Varying a helical minibinder one side chain at a time

An arginine projects from a helix of the target, 2-C-methyl-D-erythritol 4-phosphate cytidylyltransferase from Rhodobacterales. Together with nearby alanines, a loop phenylalanine and some acidic side chains, it forms the site for an 81-residue minibinder. Every structure and every effect on binding described here is computed rather than measured.

Target sequence: MKIAALIVAAGRGLRAGGAQPKQWQPLAGKSSTFFALRAFADHPDIAHLVLVLHPDDISADLTTGLPKAQIVAGGATRSASVFAGLQALDGRVDQVLIHDAARPCVSRQVIDGVIAALRETVAAAPAVAVVDALWRSAGGHVAEAVPRDGLFRAQTPQGFHLDAILAAHRAHPDGAADDVELARRAGFDVAITPGSEDNLKITLRDDFARAERILGARDGHQTG

Starting binder: GIEEIEKRIKELEEIDEVLSAAIAIVKPYVDAYEYLVEDLGLEEYKKEYEKYKEILRLLLAARDYARAKKRQAEMKKAKLQ

Predicted structure:
Amino acid sequence: MKIAALIVAAGRGLRAGGAQPKQWQPLAGKSSTFFALRAFADHPDIAHLVLVLHPDDISADLTTGLPKAQIVAGGATRSASVFAGLQALDGRVDQVLIHDAARPCVSRQVIDGVIAALRETVAAAPAVAVVDALWRSAGGHVAEAVPRDGLFRAQTPQGFHLDAILAAHRAHPDGAADDVELARRAGFDVAITPGSEDNLKITLRDDFARAERILGARDGHQTG
Amino acid sequence: GIEEIEKRIKELEEIDEVLSAAIAIVKPYVDAYEYLVEDLGLEEYKKEYEKYKEILRLLLAARDYARAKKRQAEMKKAKLQ
């Protein structure tokens, strides 16, 4: 079984502040994209590494110093960007792990859990169970409590047998919120694997400091 | 049983072969219209280009689906052995 990692870094989001998209902003002397790529480049079971970039980023020096990866231009949506990367892998690998470049802290344990599950199913993704009370709001007030039993917060890498996720993308060109939803619409069950609270998606400015602390603890560097 | 799963695997392989043959027929048309529209800028061919692209997309989706279902059947068979 040949396994590829597909790192999606085509977004233009600036919600985390700064002049650049969040996956390119400074993080521990590198970028979120660097650390996301490193997690898979260092993994012994990953045979191929694909990086999907916004077209404007391909002509920039942003890729200098990154772990070696095949560069693919992204599309107008996240789903189109993922599909472009999947097409580059067609005929080359059996399985793919699709990962957000904004998740720089993914652990080997989380990656291994997805890979192991793909021996038993065609689709698997990490998630963290919801432990806090959930409320539906109305006008800034609590309208109702929402039962949390069986609810999970989805993470990446989202893992698939390549043929299953290609079928899903081709059958649903309008895309979906994530690749798990797309696979499910195509009629494939998706197994939930253990995620980690440390596998955060950088979304807000404060997330950079937390990500640096996690990365520093792993590399023996303290960023405190 | 295992014999029924093996029959299904064989059926899915045959479906794959038929779809692959259809793709081989359609893809050259997609490539030709892509050249006329994208490389030469001949907008009068854009409607045909989109039509053939849609046909190819559906054929590829069907073949990938058959391959994924075959993989699932192979995994089931392995568990029973």

The binder meets the target with its second helix. At one end, binder Arg57, Leu60, Ala61 and Asp64 gather around that arginine, Arg170. In the middle, binder Tyr65, Ala68 and Gln72 touch target Phe188, while binder Arg67 and Arg71 meet target Asp163. At the other end, binder Met75 and Lys79 reach target Glu120. Each candidate makes one substitution in the baseline, the best binder so far, and is compared with it.

The first candidate changes aspartate 64 to valine, and the predicted effect on binding is unfavorable. Binder Asp64 rests against target Ala167 and forms a salt bridge with Arg170, whereas the valine variant cannot be placed reliably. Valine has no polar side-chain atoms, so it probably leaves the arginine without a partner.

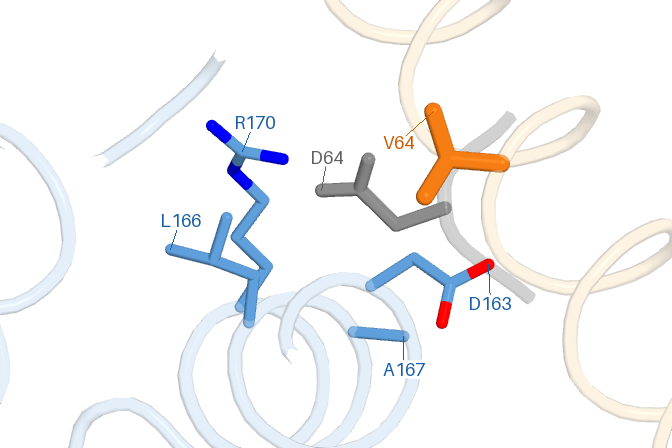
Aspartate 64 (gray) to valine (orange), with target Asp163, Leu166, Ala167 and Arg170 in blue. Throughout, dashed lines are the polar contacts of just the one model drawn; the text goes by what most predictions agree on, which may be fewer bonds.

With alanine 68 changed to histidine, the binder is predicted to hold the target less firmly. The alanine's methyl group fits among target Asp163, Ala164 and Phe188. The variant's pose is uncertain, but a ring is plausibly too large for this space.

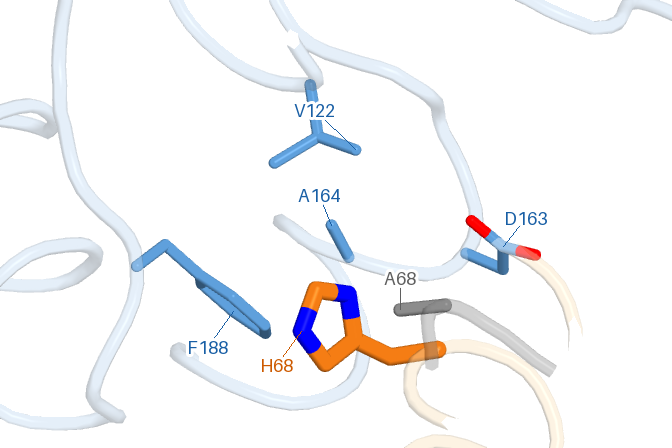
Alanine 68 to histidine, with target Val122, Asp163, Ala164 and Phe188.

Carrying methionine 75 to glutamine, the binder is impaired in modelled binding. Methionine lies against target Glu120, Thr121 and His161, and no dependable arrangement emerges with glutamine. The two side chains are similar in size, which suggests that added polarity is the problem.

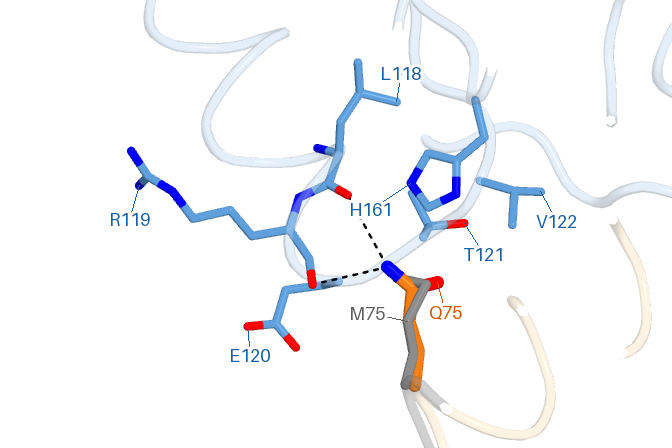
Methionine 75 to glutamine, with target Glu120, Thr121 and His161.

One would expect the glutamine 72 to lysine variant to bind more weakly than the baseline. Glutamine touches target Val122 and Phe188, while the lysine variant has no trustworthy pose. A full charge may be poorly tolerated beside these nonpolar groups.

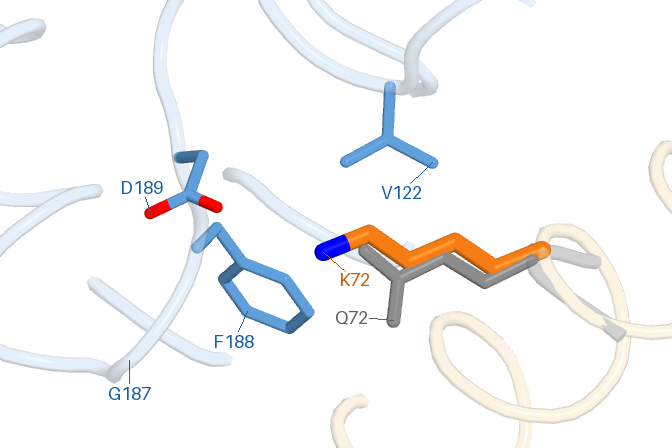
Glutamine 72 to lysine, laid onto the baseline pose, with target Val122, Gly187, Phe188 and Asp189.

Changing methionine 75 to arginine is computed to be unfavorable. The fit against target Glu120, Thr121 and His161 gives way to an uncertain placement. Arginine could in principle pair with the glutamate, but a nearby opposite charge does not guarantee a salt bridge.

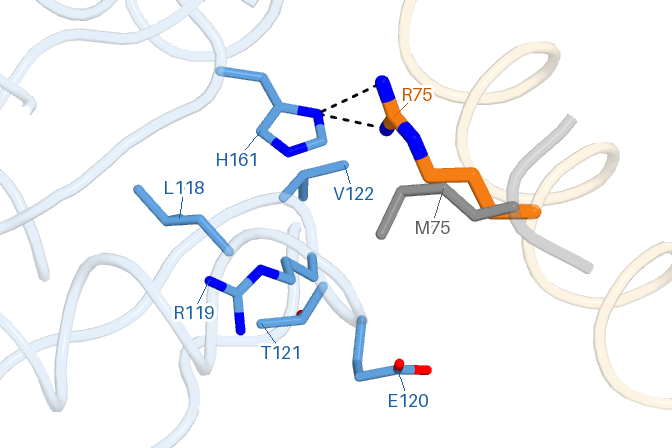
Methionine 75 to arginine, with target Arg119, Glu120, Thr121 and His161.

With methionine 75 changed to histidine, the modelled binder grips the target less firmly. Its position is too uncertain to assign contacts. A rigid, polar ring may be a poor replacement for the aliphatic chain beside target Glu120 and Thr121.

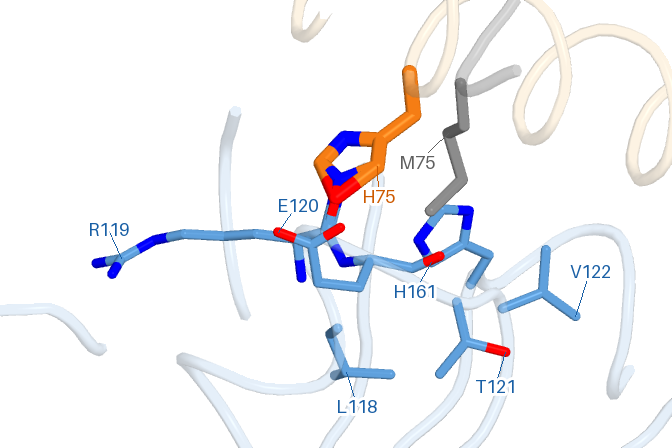
Methionine 75 to histidine, with target Glu120, Thr121 and His161.

Carrying leucine 60 to tryptophan, the binder is about unchanged in predicted binding. Either side chain leans on target Arg170, and binder Ala61 picks up a contact with target Ala171. There seems to be room for bulk but little reward for it, so leucine stays.

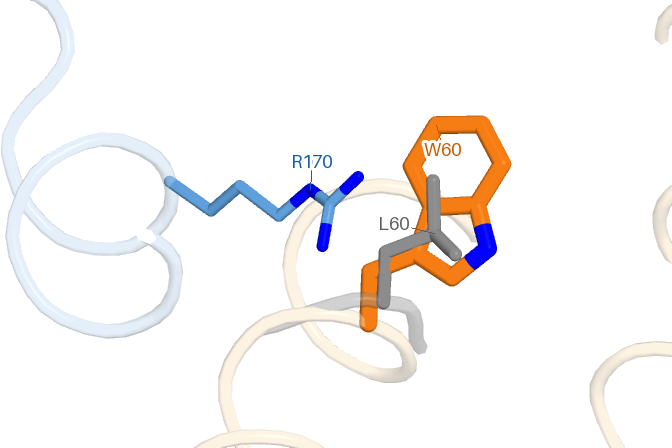
Leucine 60 to tryptophan, with target Arg170.

The methionine 75 to tryptophan variant is expected to bind more weakly. No reliable pose replaces the methionine's contacts with target Glu120, Thr121 and His161. Tryptophan is largely hydrophobic, so size and shape probably matter here as well as polarity.

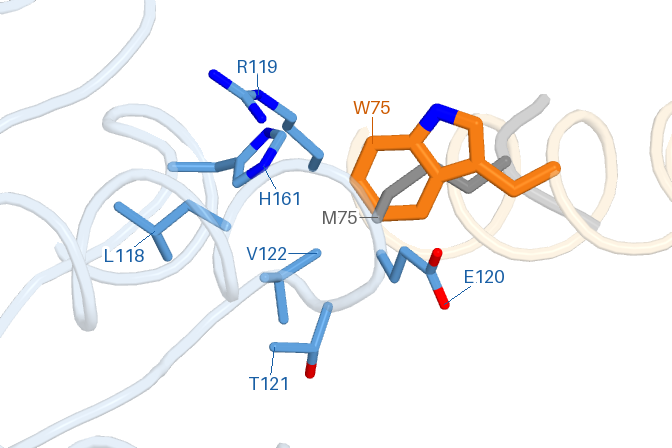
Methionine 75 to tryptophan, with target Glu120, Thr121, Val122 and His161.

For tyrosine 65 to methionine, the predicted effect is strongly favorable. Tyrosine touches only target Phe188, whereas methionine keeps that contact and also reaches Ala167 and Ala186. A flexible, nonpolar chain can apparently settle among these residues in a way the flat ring cannot. This candidate becomes the baseline.

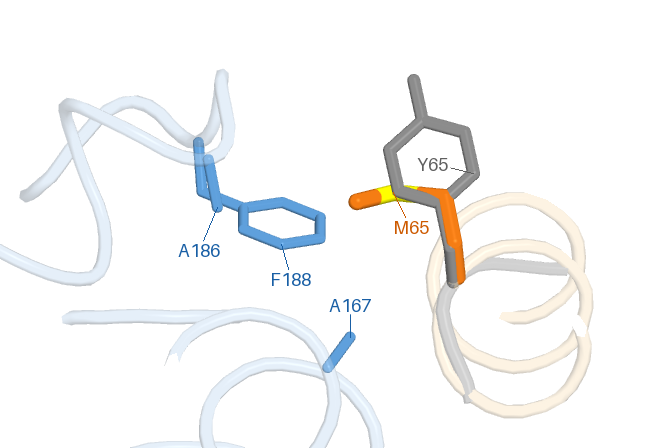
Tyrosine 65 to methionine, with target Ala167, Ala186 and Phe188.

With arginine 57 changed to methionine, the computed hold on the target loosens. The arginine donates a hydrogen bond to the backbone of target Arg170 and lies against that residue and Pro173. Methionine makes no lasting contact, and binder Asp64 loses touch with target Ala167. Farther along, target Asp189 gains a backbone hydrogen bond from binder Gln72 and a salt bridge with binder Lys76, apparently too little to compensate.

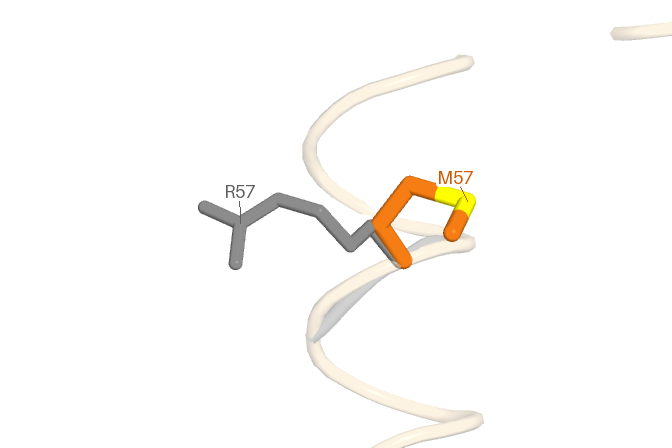
Arginine 57 to methionine, with the old binder laid onto the new pose and no target residue near enough to draw.

Carrying methionine 75 to isoleucine, the binder is improved in predicted binding. Isoleucine stays against target Glu120 and Thr121 but no longer reaches His161. Binder Arg71 gains a contact with target Met1 and loses its salt bridge to target Asp163, which now lies close to the like charge of binder Asp64. These contacts do not readily explain the gain, though a compact aliphatic group may simply fit better. Ile75 joins Met65 in the baseline.

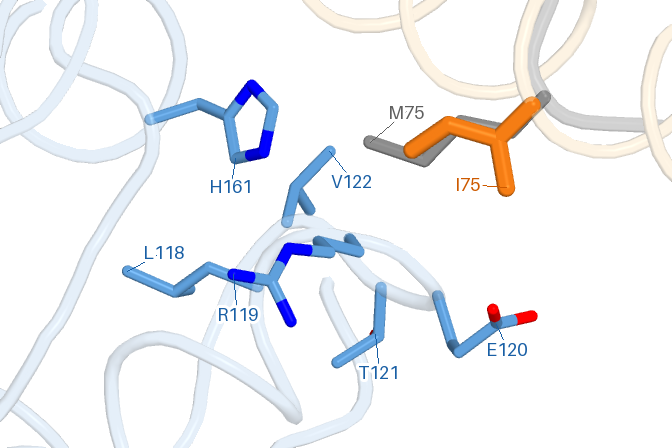
Methionine 75 to isoleucine, with target Glu120, Thr121 and His161.

One would expect the arginine 57 to histidine variant to bind far more weakly. Histidine still touches target Arg170 and hydrogen-bonds to its backbone, but loses Pro173, while binder Arg71 gains a contact with target Val122. Arginine's reach or charge may matter, although such modest contact changes do not account for so large a drop.

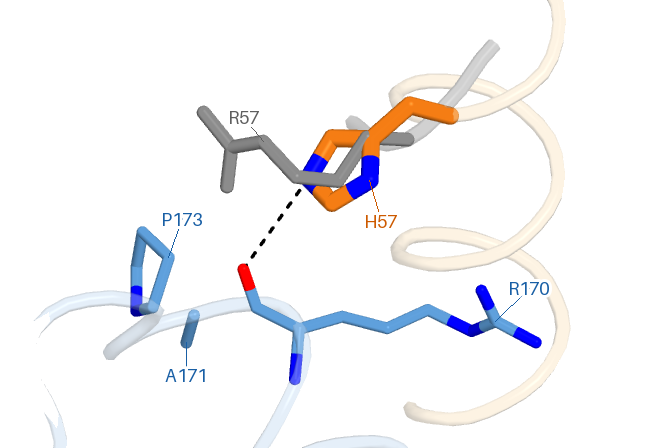
Arginine 57 to histidine, with target Arg170, Ala171 and Pro173.

Changing lysine 69 to tyrosine has a strongly unfavorable computed effect. Lysine has no consistent contact with the target, while tyrosine meets target Phe188. The contacts leave this loss unexplained, and they show that touching more of the target need not help.

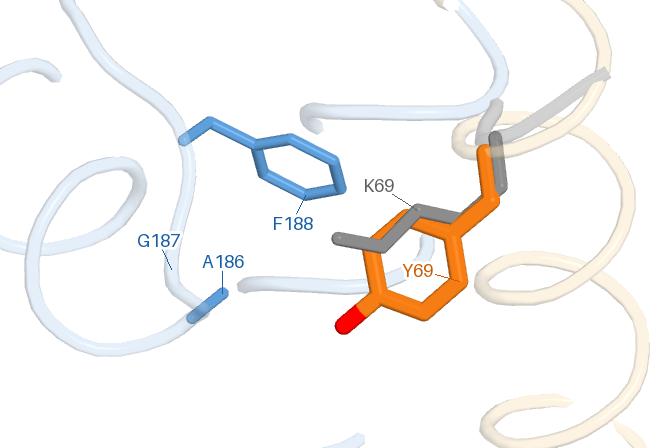
Lysine 69 to tyrosine, with target Ala186, Gly187 and Phe188.

With aspartate 64 changed to lysine, the binder is predicted to hold on far less firmly. In the baseline, the aspartate sits near target Asp163, touches Leu166 and Ala167, and pairs with Arg170. The lysine variant finds no convincing pose, plausibly because it sets a positive charge against that arginine.

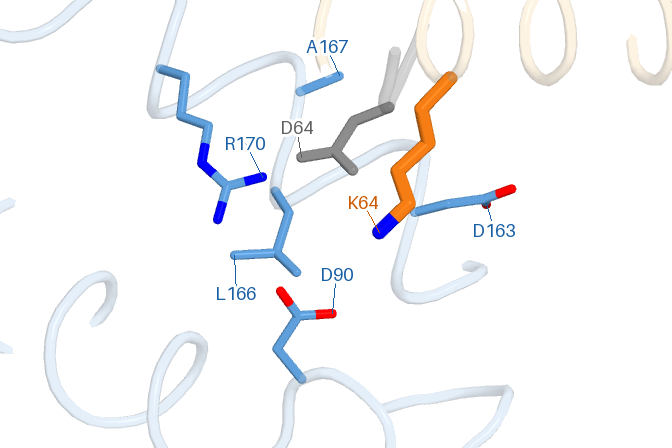
Aspartate 64 to lysine, with target Asp163, Leu166, Ala167 and Arg170.

Carrying arginine 67 to lysine, the binder falls below the baseline in modelled binding. Both side chains are positive and both touch target Asp163, so the contacts offer no explanation. Arginine's broad guanidinium group may suit this surface better.

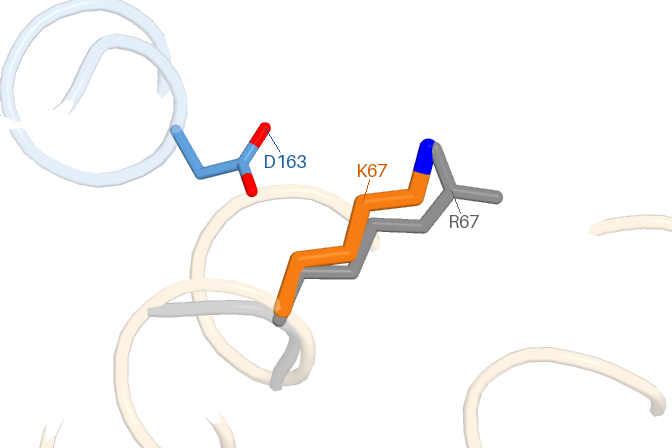
Arginine 67 to lysine, with target Asp163.

The aspartate 64 to asparagine variant is expected to bind more tightly than the baseline. Asparagine gives up the salt bridge but hydrogen-bonds to both target Asp163 and Arg170, while resting against Asp163, Leu166 and Ala167. A neutral amide can both donate and accept hydrogen bonds, so it likely satisfies the arginine without repelling the neighboring acid. The substitution is kept.

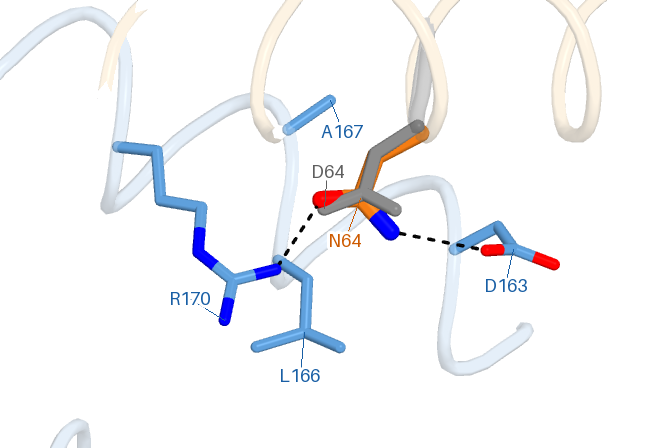
Aspartate 64 to asparagine, with target Asp163, Leu166, Ala167 and Arg170.

The best design overall combines tyrosine 65 to methionine, methionine 75 to isoleucine and aspartate 64 to asparagine. Its interface is modelled with confidence, and its predicted binding is far better than that of the starting binder.

Final binder: GIEEIEKRIKELEEIDEVLSAAIAIVKPYVDAYEYLVEDLGLEEYKKEYEKYKEILRLLLAARNMARAKKRQAEIKKAKLQ

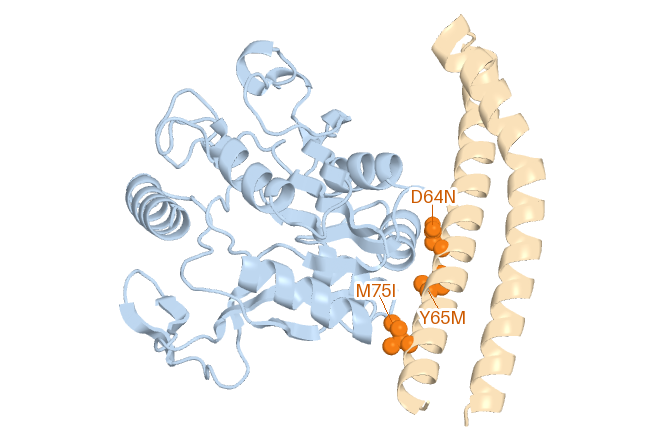
The final complex, with the target pale blue, the binder pale orange and the side chains that differ from the start as orange spheres.

Against this target, the predictions favor a helix whose chemistry changes along its length. Near target Arg170, they prefer arginine at binder position 57, reaching the target's backbone and Pro173, and a neutral amide at 64, linking target Asp163 and Arg170. Position 60 accepts leucine or tryptophan. Around target Phe188, they favor flexible, nonpolar methionine at 65, small alanine at 68 and uncharged glutamine at 72. Arginine is preferred to lysine at 67, and compact, aliphatic isoleucine does best at 75. Binder Ala61, Arg71 and Lys79 also contact the target, but their alternatives are untested.

The predictions disfavor methionine or histidine at 57, valine or lysine at 64, histidine at 68, tyrosine at 69, lysine at 72, and polar, positive or aromatic side chains at 75.